The target is a PknH-like extracellular domain-containing protein from Streptomyces.

Target sequence: MRWRPISDPVTQPLDQDFGLNECVSVPGALVWQQQGFISARQTPAVQDTLSFPDEASARAAYRGVVDAMKGCAVKSRALQKQYGLLQDAEVRRTADISDTANGSAWMRSWNGVQGFSAPGDQTNHVYAVRHGRVLALLHFDEWAAKAAPSYDLRGDAAVLRTLGAQLAG

Starting nanobody, numbered sequentially along the chain: QVQLVETGGGLVQPGGSLRLSCTASGFTFRLFFTTWYRQAPGKQRELVAVIWPGSGGANYTDSVRGRFTISRDNTKNMVYLQMNSLKPEDTAVYYCNVGNLGSWGQGTQVTVSS

Predicted starting complex, target first:
Amino acid sequence: MRWRPISDPVTQPLDQDFGLNECVSVPGALVWQQQGFISARQTPAVQDTLSFPDEASARAAYRGVVDAMKGCAVKSRALQKQYGLLQDAEVRRTADISDTANGSAWMRSWNGVQGFSAPGDQTNHVYAVRHGRVLALLHFDEWAAKAAPSYDLRGDAAVLRTLGAQLAG
Amino acid sequence: QVQLVETGGGLVQPGGSLRLSCTASGFTFRLFFTTWYRQAPGKQRELVAVIWPGSGGANYTDSVRGRFTISRDNTKNMVYLQMNSLKPEDTAVYYCNVGNLGSWGQGTQVTVSS
């Protein structure tokens, strides 16, 4: 549960759409910053921070992420079908905020994908927060383990607020 | 659509070396960090190494630091894991992963024994 940065953030220009996952592609960002994190359980996470020309563009990008995630379970199951796998992908929105920043959190879940993934249950956690002309995307996977508790989703709103505060400065 | 293929595994004696390769397709490779994980029999998957696309920076689990080197070639959509000074404890199936998003290969077996 506790995350530590692995490196300093790295910033570079972006001249193409940013692909988060099979469901979400974010057009129109000019600058991309990435920072990697590692948990006590050796699970990597990444924060991708995208800067847009203006606040309107960032708002549109955030809405695009929310809309794309609404159809994500269907897209993920279509990929599972394409590869002859059990179509068990699920997507659940776990939190949202609309105070001084827009933010949403999701949990995606599935059993592994033969030919792509190691077998076994896993979850993927996604947080999206927009402030001003910046959109931050934080994401990581978690593996099912017999002896370990599942990631606690009750903290997802707090993660969104923490990200929002970081973007506000 | 996303496809990852690991190669380069095999049987090696302690102290030996192997180089694993991961070929990636079906996505914009240069934008994503990539990770090597391993899973030994009866154990959970564990991180081995991760490389970030922009910085080329890398991180390693403590048990392999100084012995393994992760690298990437964005023009060939390849990620590599150079494994030196191999130990029996390194025996596992090694998987490459993209973006922490459930995109994995089928794995390649590494066996270190005399």

All structures and binding outcomes here are computed predictions, and none comes from an assay.

## Mutant 1

Q: Is binding predicted to survive Asn100Gly intact?

A: Yes, and it improves greatly in the prediction. In the binder's CDR3, Asn100 only grazes the target's Asn124, His139 and Asp141, whereas Gly100 hydrogen-bonds to them through its backbone. The binder's Gln39 and Tyr95 also gain packing on target Trp143, suggesting a closer overall fit. Gly100 is carried forward.

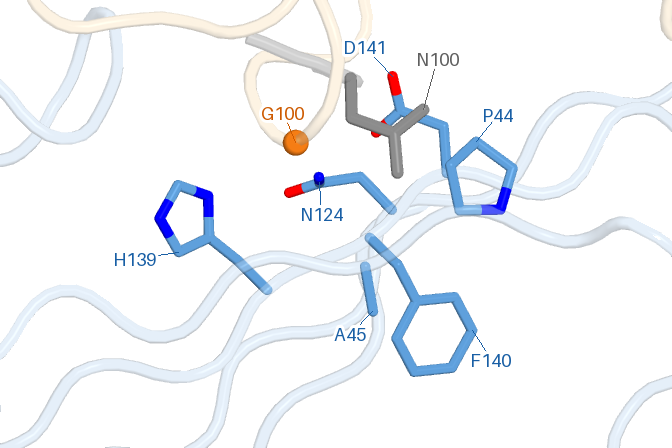
Asn100Gly near target Asn124, His139 and Asp141, with the old side chain gray, the new orange and target residues blue. Dashes in these pictures mark polar contacts in a single prediction; the text counts only contacts that most of the models share.

## Mutant 2

Q: Does Phe32Pro make the binder bind better?

A: No, it is predicted to bind worse. Phe32 in CDR1 rests against target Leu20, while proline only brushes target Gln34. The pose shifts, and the binder's Leu31 loses contact with target Phe18 and Gln34. Proline probably both removes useful hydrophobic surface and constrains the loop.

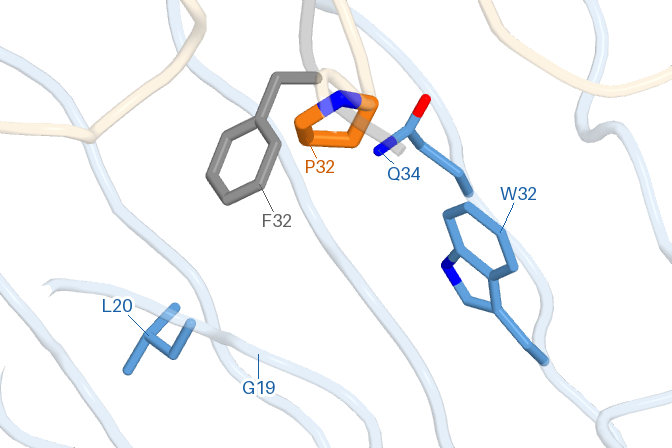
Phe32Pro with target Leu20, Trp32 and Gln34.

## Mutant 3

Q: Does Gly100Lys bind less well than the best design so far?

A: Yes, far less well in the model. Lysine lies against target Asn21 and gives up glycine's backbone hydrogen bonds to target Asn124, His139 and Asp141. A long, charged side chain seems hard to accommodate here, even with an aspartate nearby.

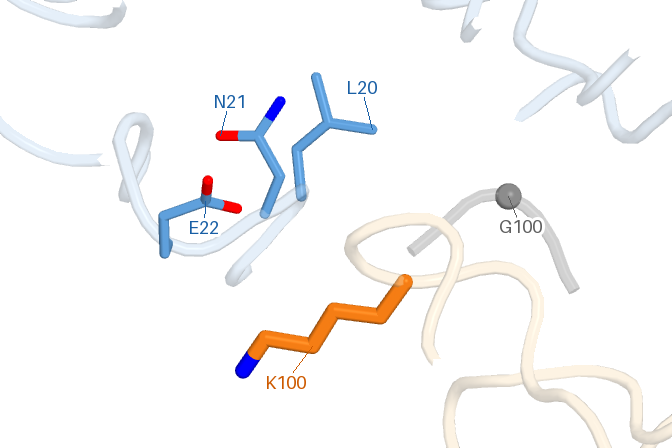
Gly100Lys near target Leu20, Asn21 and Glu22, with the old binder laid onto the new pose.

## Mutant 4

Q: Is Thr35Ile beneficial, detrimental or neutral?

A: Strongly detrimental to predicted binding. Thr35 in CDR1 hardly reaches target Pro44, and isoleucine packs against it. However, the binder's Gln39, Gln44 and Tyr95 lose their contacts with target Trp143, Ala145 and Ser117, respectively. The extra bulk may hold the framework away from the target.

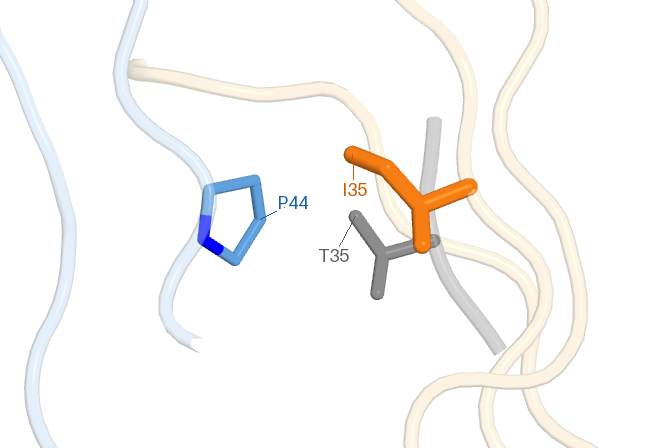
Thr35Ile beside target Pro44.

## Mutant 5

Q: Is Gly54Asp a gain, a loss or neutral?

A: A large predicted loss. Gly54 in CDR2 skims target Val10 and Gln34, while aspartate only skims target Gln12. The binder's Gln1 also leaves target Tyr83. In this design the new charge finds no firm partner, though these small contact changes hardly explain so large a drop.

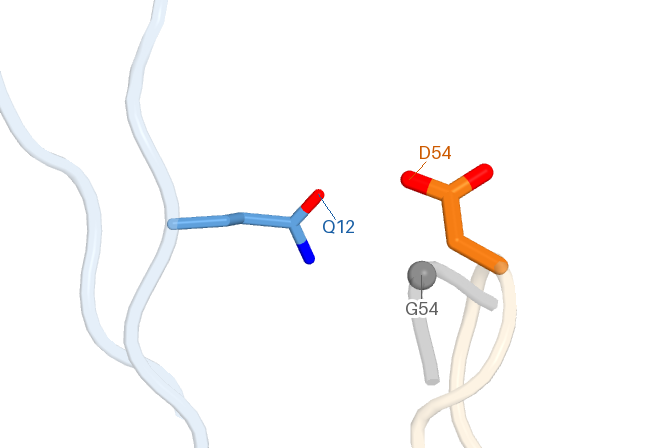
Gly54Asp near target Gln12, with the old binder laid onto the new pose.

## Mutant 6

Q: How does Ser55Trp look for binding?

A: Poor; predicted binding deteriorates. Tryptophan turns this CDR2 position's light contact with target Ser7 and Val10 into real packing. But the binder's Leu31 loses target Phe18, and its Gln44 loses target Ala145. Fitting the large ring apparently costs more elsewhere than it earns locally.

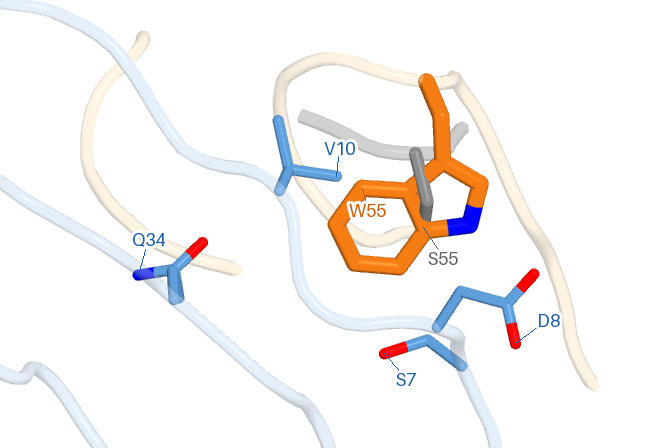
Ser55Trp with target Ser7 and Val10.

## Mutant 7

Q: Does binding survive Arg30Leu intact?

A: No, it is predicted to weaken. Arg30 in CDR1 hydrogen-bonds to target Gln12 and Gln16. Leucine, shorter and without side-chain donors, makes no lasting contact, and the binder's neighboring Leu31 loses target Phe18. These glutamines appear to favor a long, polar partner.

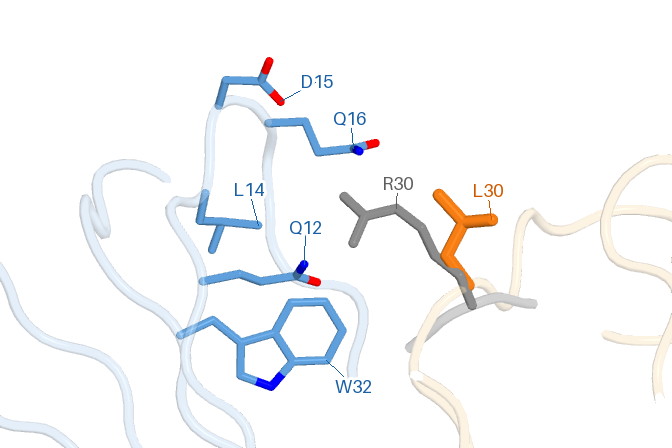
Arg30Leu with target Gln12 and Gln16.

## Mutant 8

Q: Does Phe33Leu improve binding?

A: No, computed binding is far worse. Phe33 in CDR1 covers the target's Pro44, Ala45 and Val46, while leucine keeps only Val46. The pose shifts, and the binder's Tyr37 comes off target Trp143. Hydrophobicity alone seems insufficient, with this strand preferring a broad, flat ring.

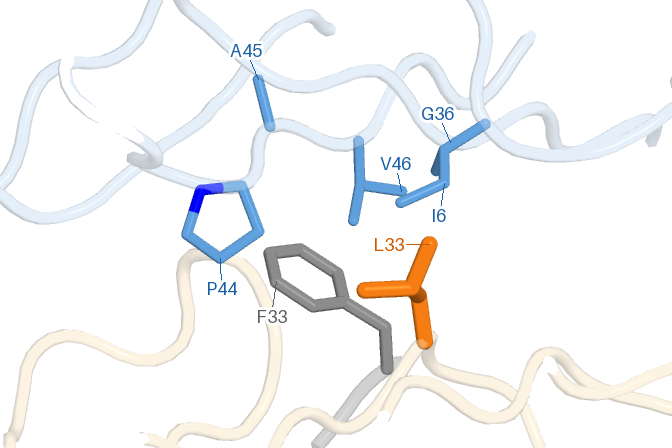
Phe33Leu against target Pro44, Ala45 and Val46.

## Mutant 9

Q: Does Gly57Ala bind less well than the best design so far?

A: No, it is predicted to bind better. Gly57 in CDR2 has no consistent contact, and alanine just reaches target Ile6 and Ser7. Nearby, the binder's Trp52 gains packing on target Val46 and a hydrogen bond to the target's Ala45 backbone, while its Gly54 backbone bonds to target Gln34. Alanine, being less flexible, may settle the loop. Ala57 is carried forward alongside Gly100.

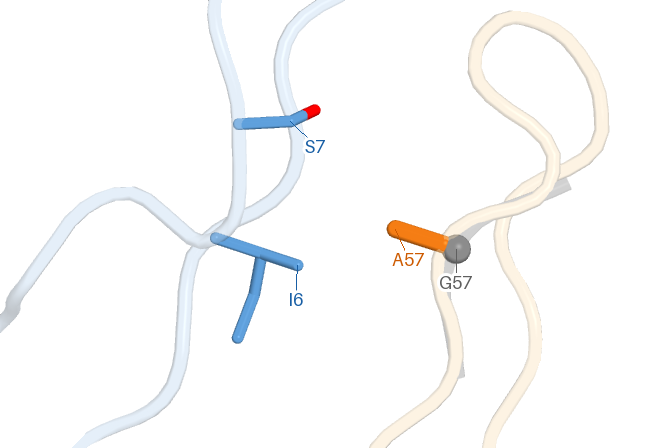
Gly57Ala beside target Ile6 and Ser7.

## Mutant 10

Q: Which label fits Leu31Phe: beneficial, detrimental or neutral?

A: Beneficial, by prediction. Leu31 in CDR1 contacts target Phe18 and Trp32. Phenylalanine keeps both, extends to target Leu14, Gln16 and Gly19, and makes a backbone hydrogen bond to target Gln34. The larger ring probably fills this partly aromatic patch more completely. Phe31 joins Ala57 and Gly100 in the best design so far.

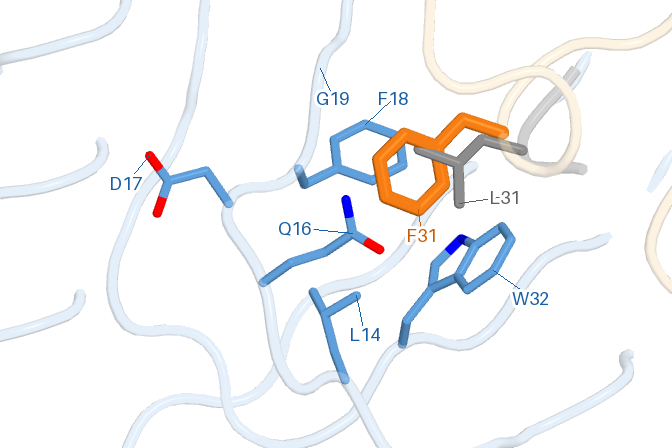
Leu31Phe among target Leu14, Gln16, Phe18, Gly19 and Trp32.

## Mutant 11

Q: Should Asn59Asp be labelled a gain, a loss or neutral?

A: Neutral in the prediction. Asn59 in CDR2 lies against target Ile6 and Ile38 and hydrogen-bonds to target Gln42. Aspartate keeps only Ile6 but forms a salt bridge with target Arg4, while the binder's Thr61 takes over Gln42. The exchanges seem to cancel, and Asn59 stays.

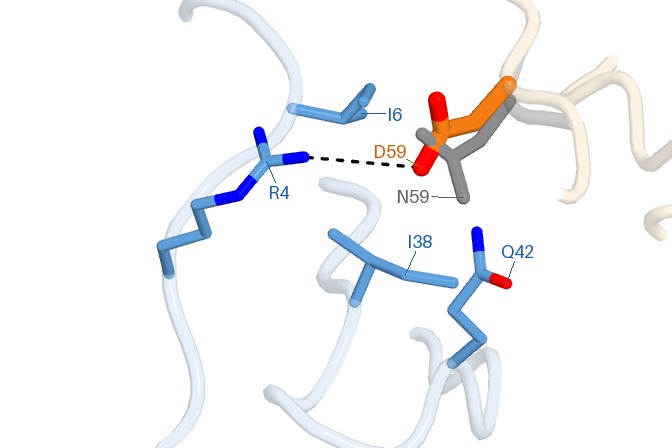
Asn59Asp with target Arg4, Ile6, Ile38 and Gln42.

## Mutant 12

Q: What is the outlook for Gly100Ala?

A: Unremarkable, with predicted binding about unchanged. In the best design so far, the Gly100 backbone hydrogen-bonds to target Arg108 and Asp141. Alanine keeps only the bond to Arg108. There is apparently room for a methyl group but no advantage, so glycine stays.

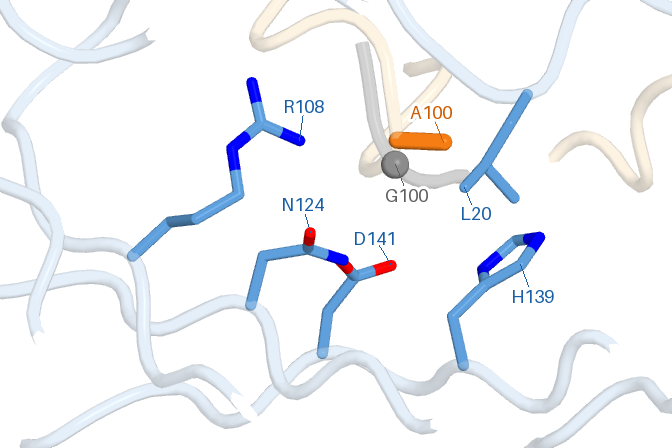
Gly100Ala near target Arg108 and Asp141.

## Mutant 13

Q: Does binding survive Pro53Gly intact?

A: Yes, essentially intact in the model. Glycine loosens this CDR2 position's contact with target Gln34, and the binder's Phe31 and Ser55 lose hydrogen bonds. New packing may compensate, with the binder's Arg30 on target Trp32 and its Phe33 on target Ala45 and His139. Pro53 is retained.

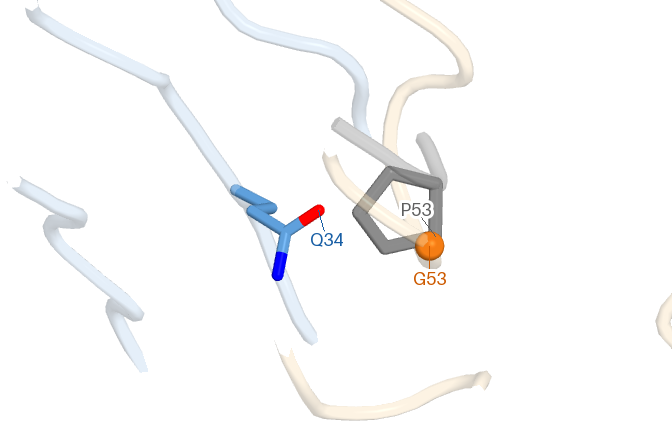
Pro53Gly beside target Gln34.

## Mutant 14

Q: Does Gly100Asn make the binder bind better?

A: No, predicted binding stays about the same. The restored asparagine keeps the backbone bonds to target Arg108 and Asp141, hydrogen-bonds to target Asn124 and the Leu20 backbone, and rests on target His139. It fared far worse than glycine in the starting design, so Ala57, Phe31 or both may have changed how it sits. Gly100 remains.

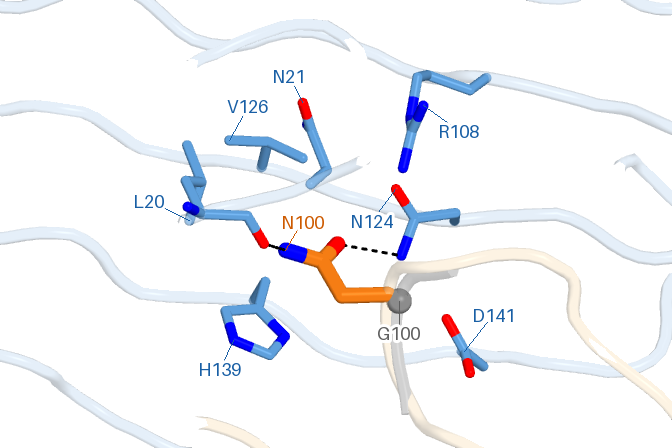
Gly100Asn with target Leu20, Arg108, Asn124, His139 and Asp141.

## Mutant 15

Q: Does Val50Pro bind less well than the best design so far?

A: No, it is predicted to bind about as well. At this CDR2 position, both valine and proline sit against target Pro44. A compact nonpolar side chain seems sufficient, and Val50 is kept.

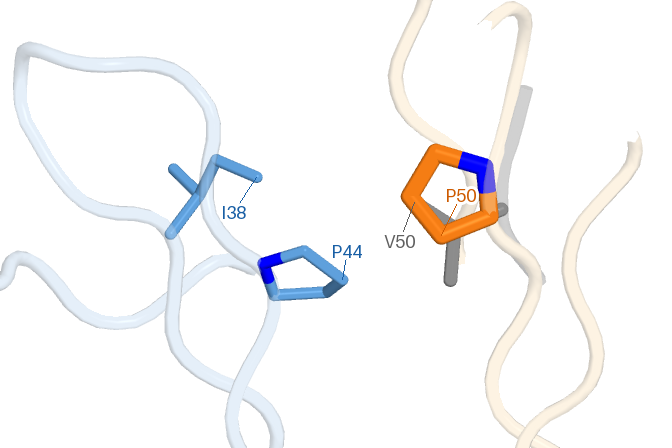
Val50Pro near target Ile38 and Pro44.

## Mutant 16

Q: Is Gly54Thr best called beneficial, detrimental or neutral?

A: Neutral, as computed. Threonine preserves glycine's backbone hydrogen bond to target Gln34, adds one from its side chain, and nestles against target Val10, Trp32 and Gln34. The contacts do not explain why these additions bring no gain. The substitution is not adopted.

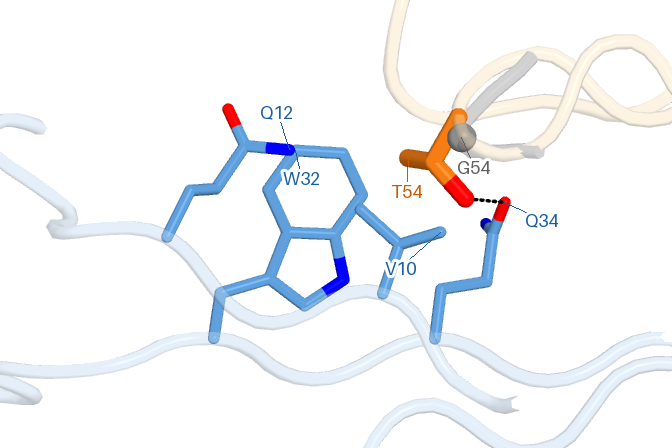
Gly54Thr with target Val10, Trp32 and Gln34.

## Mutant 17

Q: With Ala57 and Phe31 in place, is Gly54Asp a gain, a loss or neutral?

A: It is predicted to be neutral. Aspartate keeps glycine's backbone bond to target Gln34, packs against target Val10, Trp32 and Gln34, and hydrogen-bonds to target Gln12. The same substitution was a large predicted loss earlier, so the intervening changes may have positioned the loop to accept it. Gly54 stays.

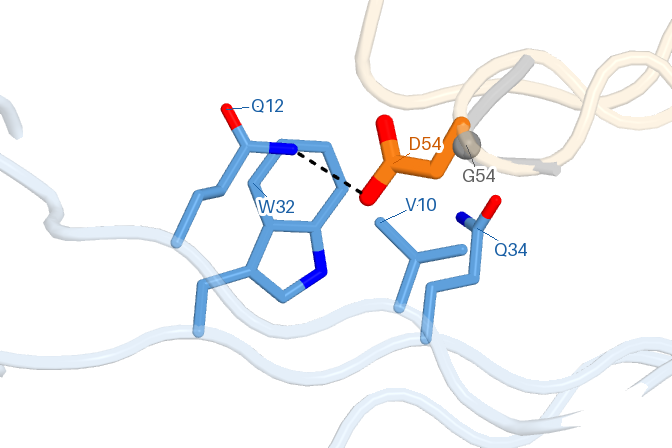
Gly54Asp with target Val10, Gln12, Trp32 and Gln34.

## Mutant 18

Q: How does binding look with Leu101Asn?

A: About unchanged in the prediction. Leu101 in CDR3 leans on target Asn21 and bonds through its backbone to target Gln114. Asparagine instead hydrogen-bonds to the target's Leu20 backbone and, through its own backbone, to target Arg108. The binder's Val2 loses target Tyr83 and Gln114, while its Gln1 gains a bond to Tyr83. The trade looks even, and Leu101 stays.

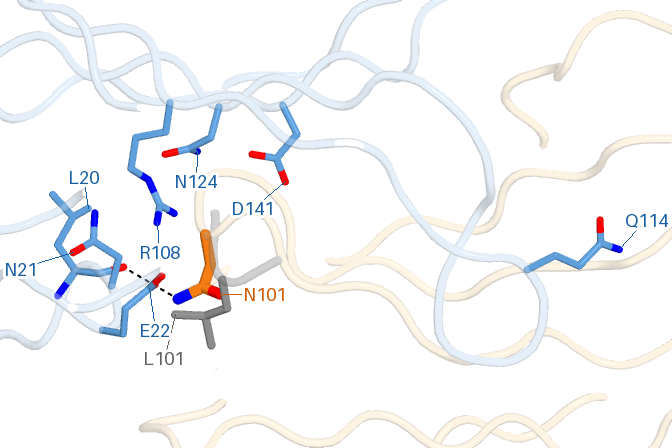
Leu101Asn with target Leu20, Asn21, Arg108 and Gln114.

## The overall best design

Mutant 10, carrying Leu31Phe + Gly57Ala + Asn100Gly, is the best overall. It is predicted to bind far better than the starting nanobody, with a confidently modelled interface.

Final sequence: QVQLVETGGGLVQPGGSLRLSCTASGFTFRFFFTTWYRQAPGKQRELVAVIWPGSGAANYTDSVRGRFTISRDNTKNMVYLQMNSLKPEDTAVYYCNVGGLGSWGQGTQVTVSS

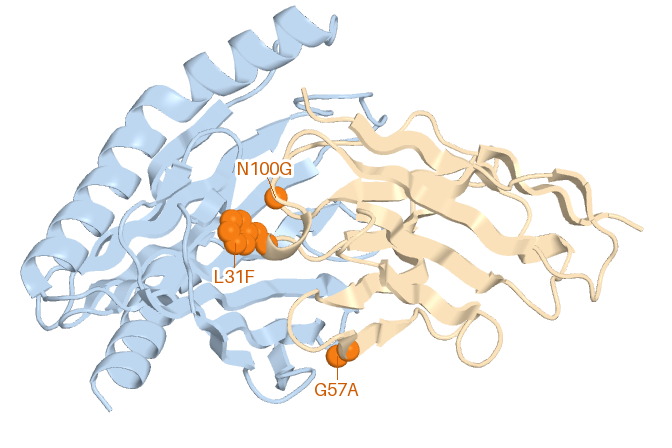
The final complex, with the target pale blue, the binder pale orange and side chains that differ from the start as orange spheres.

## What this target wants

The predictions favor an aromatic CDR1: binder Phe31 against target Phe18 and Trp32, Phe32 on target Leu20, and Phe33 across target Pro44 and Val46. Beside them, the binder's Arg30 supplies a long hydrogen-bond donor for target Gln12 and Gln16.

In CDR2 they favor alanine over glycine at 57, with binder Trp52 spread across target Ile6, Gly36, Pro44 and Val46. In CDR3 they favor a small residue at 100 whose backbone can reach target Arg108 and Asp141. The binder's framework completes the modelled interface, with Tyr37, Arg45 and Trp104 on target Trp143, although no mutant tests these positions.

Once the carried substitutions are in place, binder positions 50, 53, 54, 59, 100 and 101 accept the alternatives tried there without predicted gain. That tolerance can depend on context, as Asp54 and Asn100 both fare badly in earlier designs. The predictions argue against leucine at 30 or 33, proline at 32 and lysine at 100, and against added bulk at 35 or 55, where new local packing comes with lost contacts elsewhere.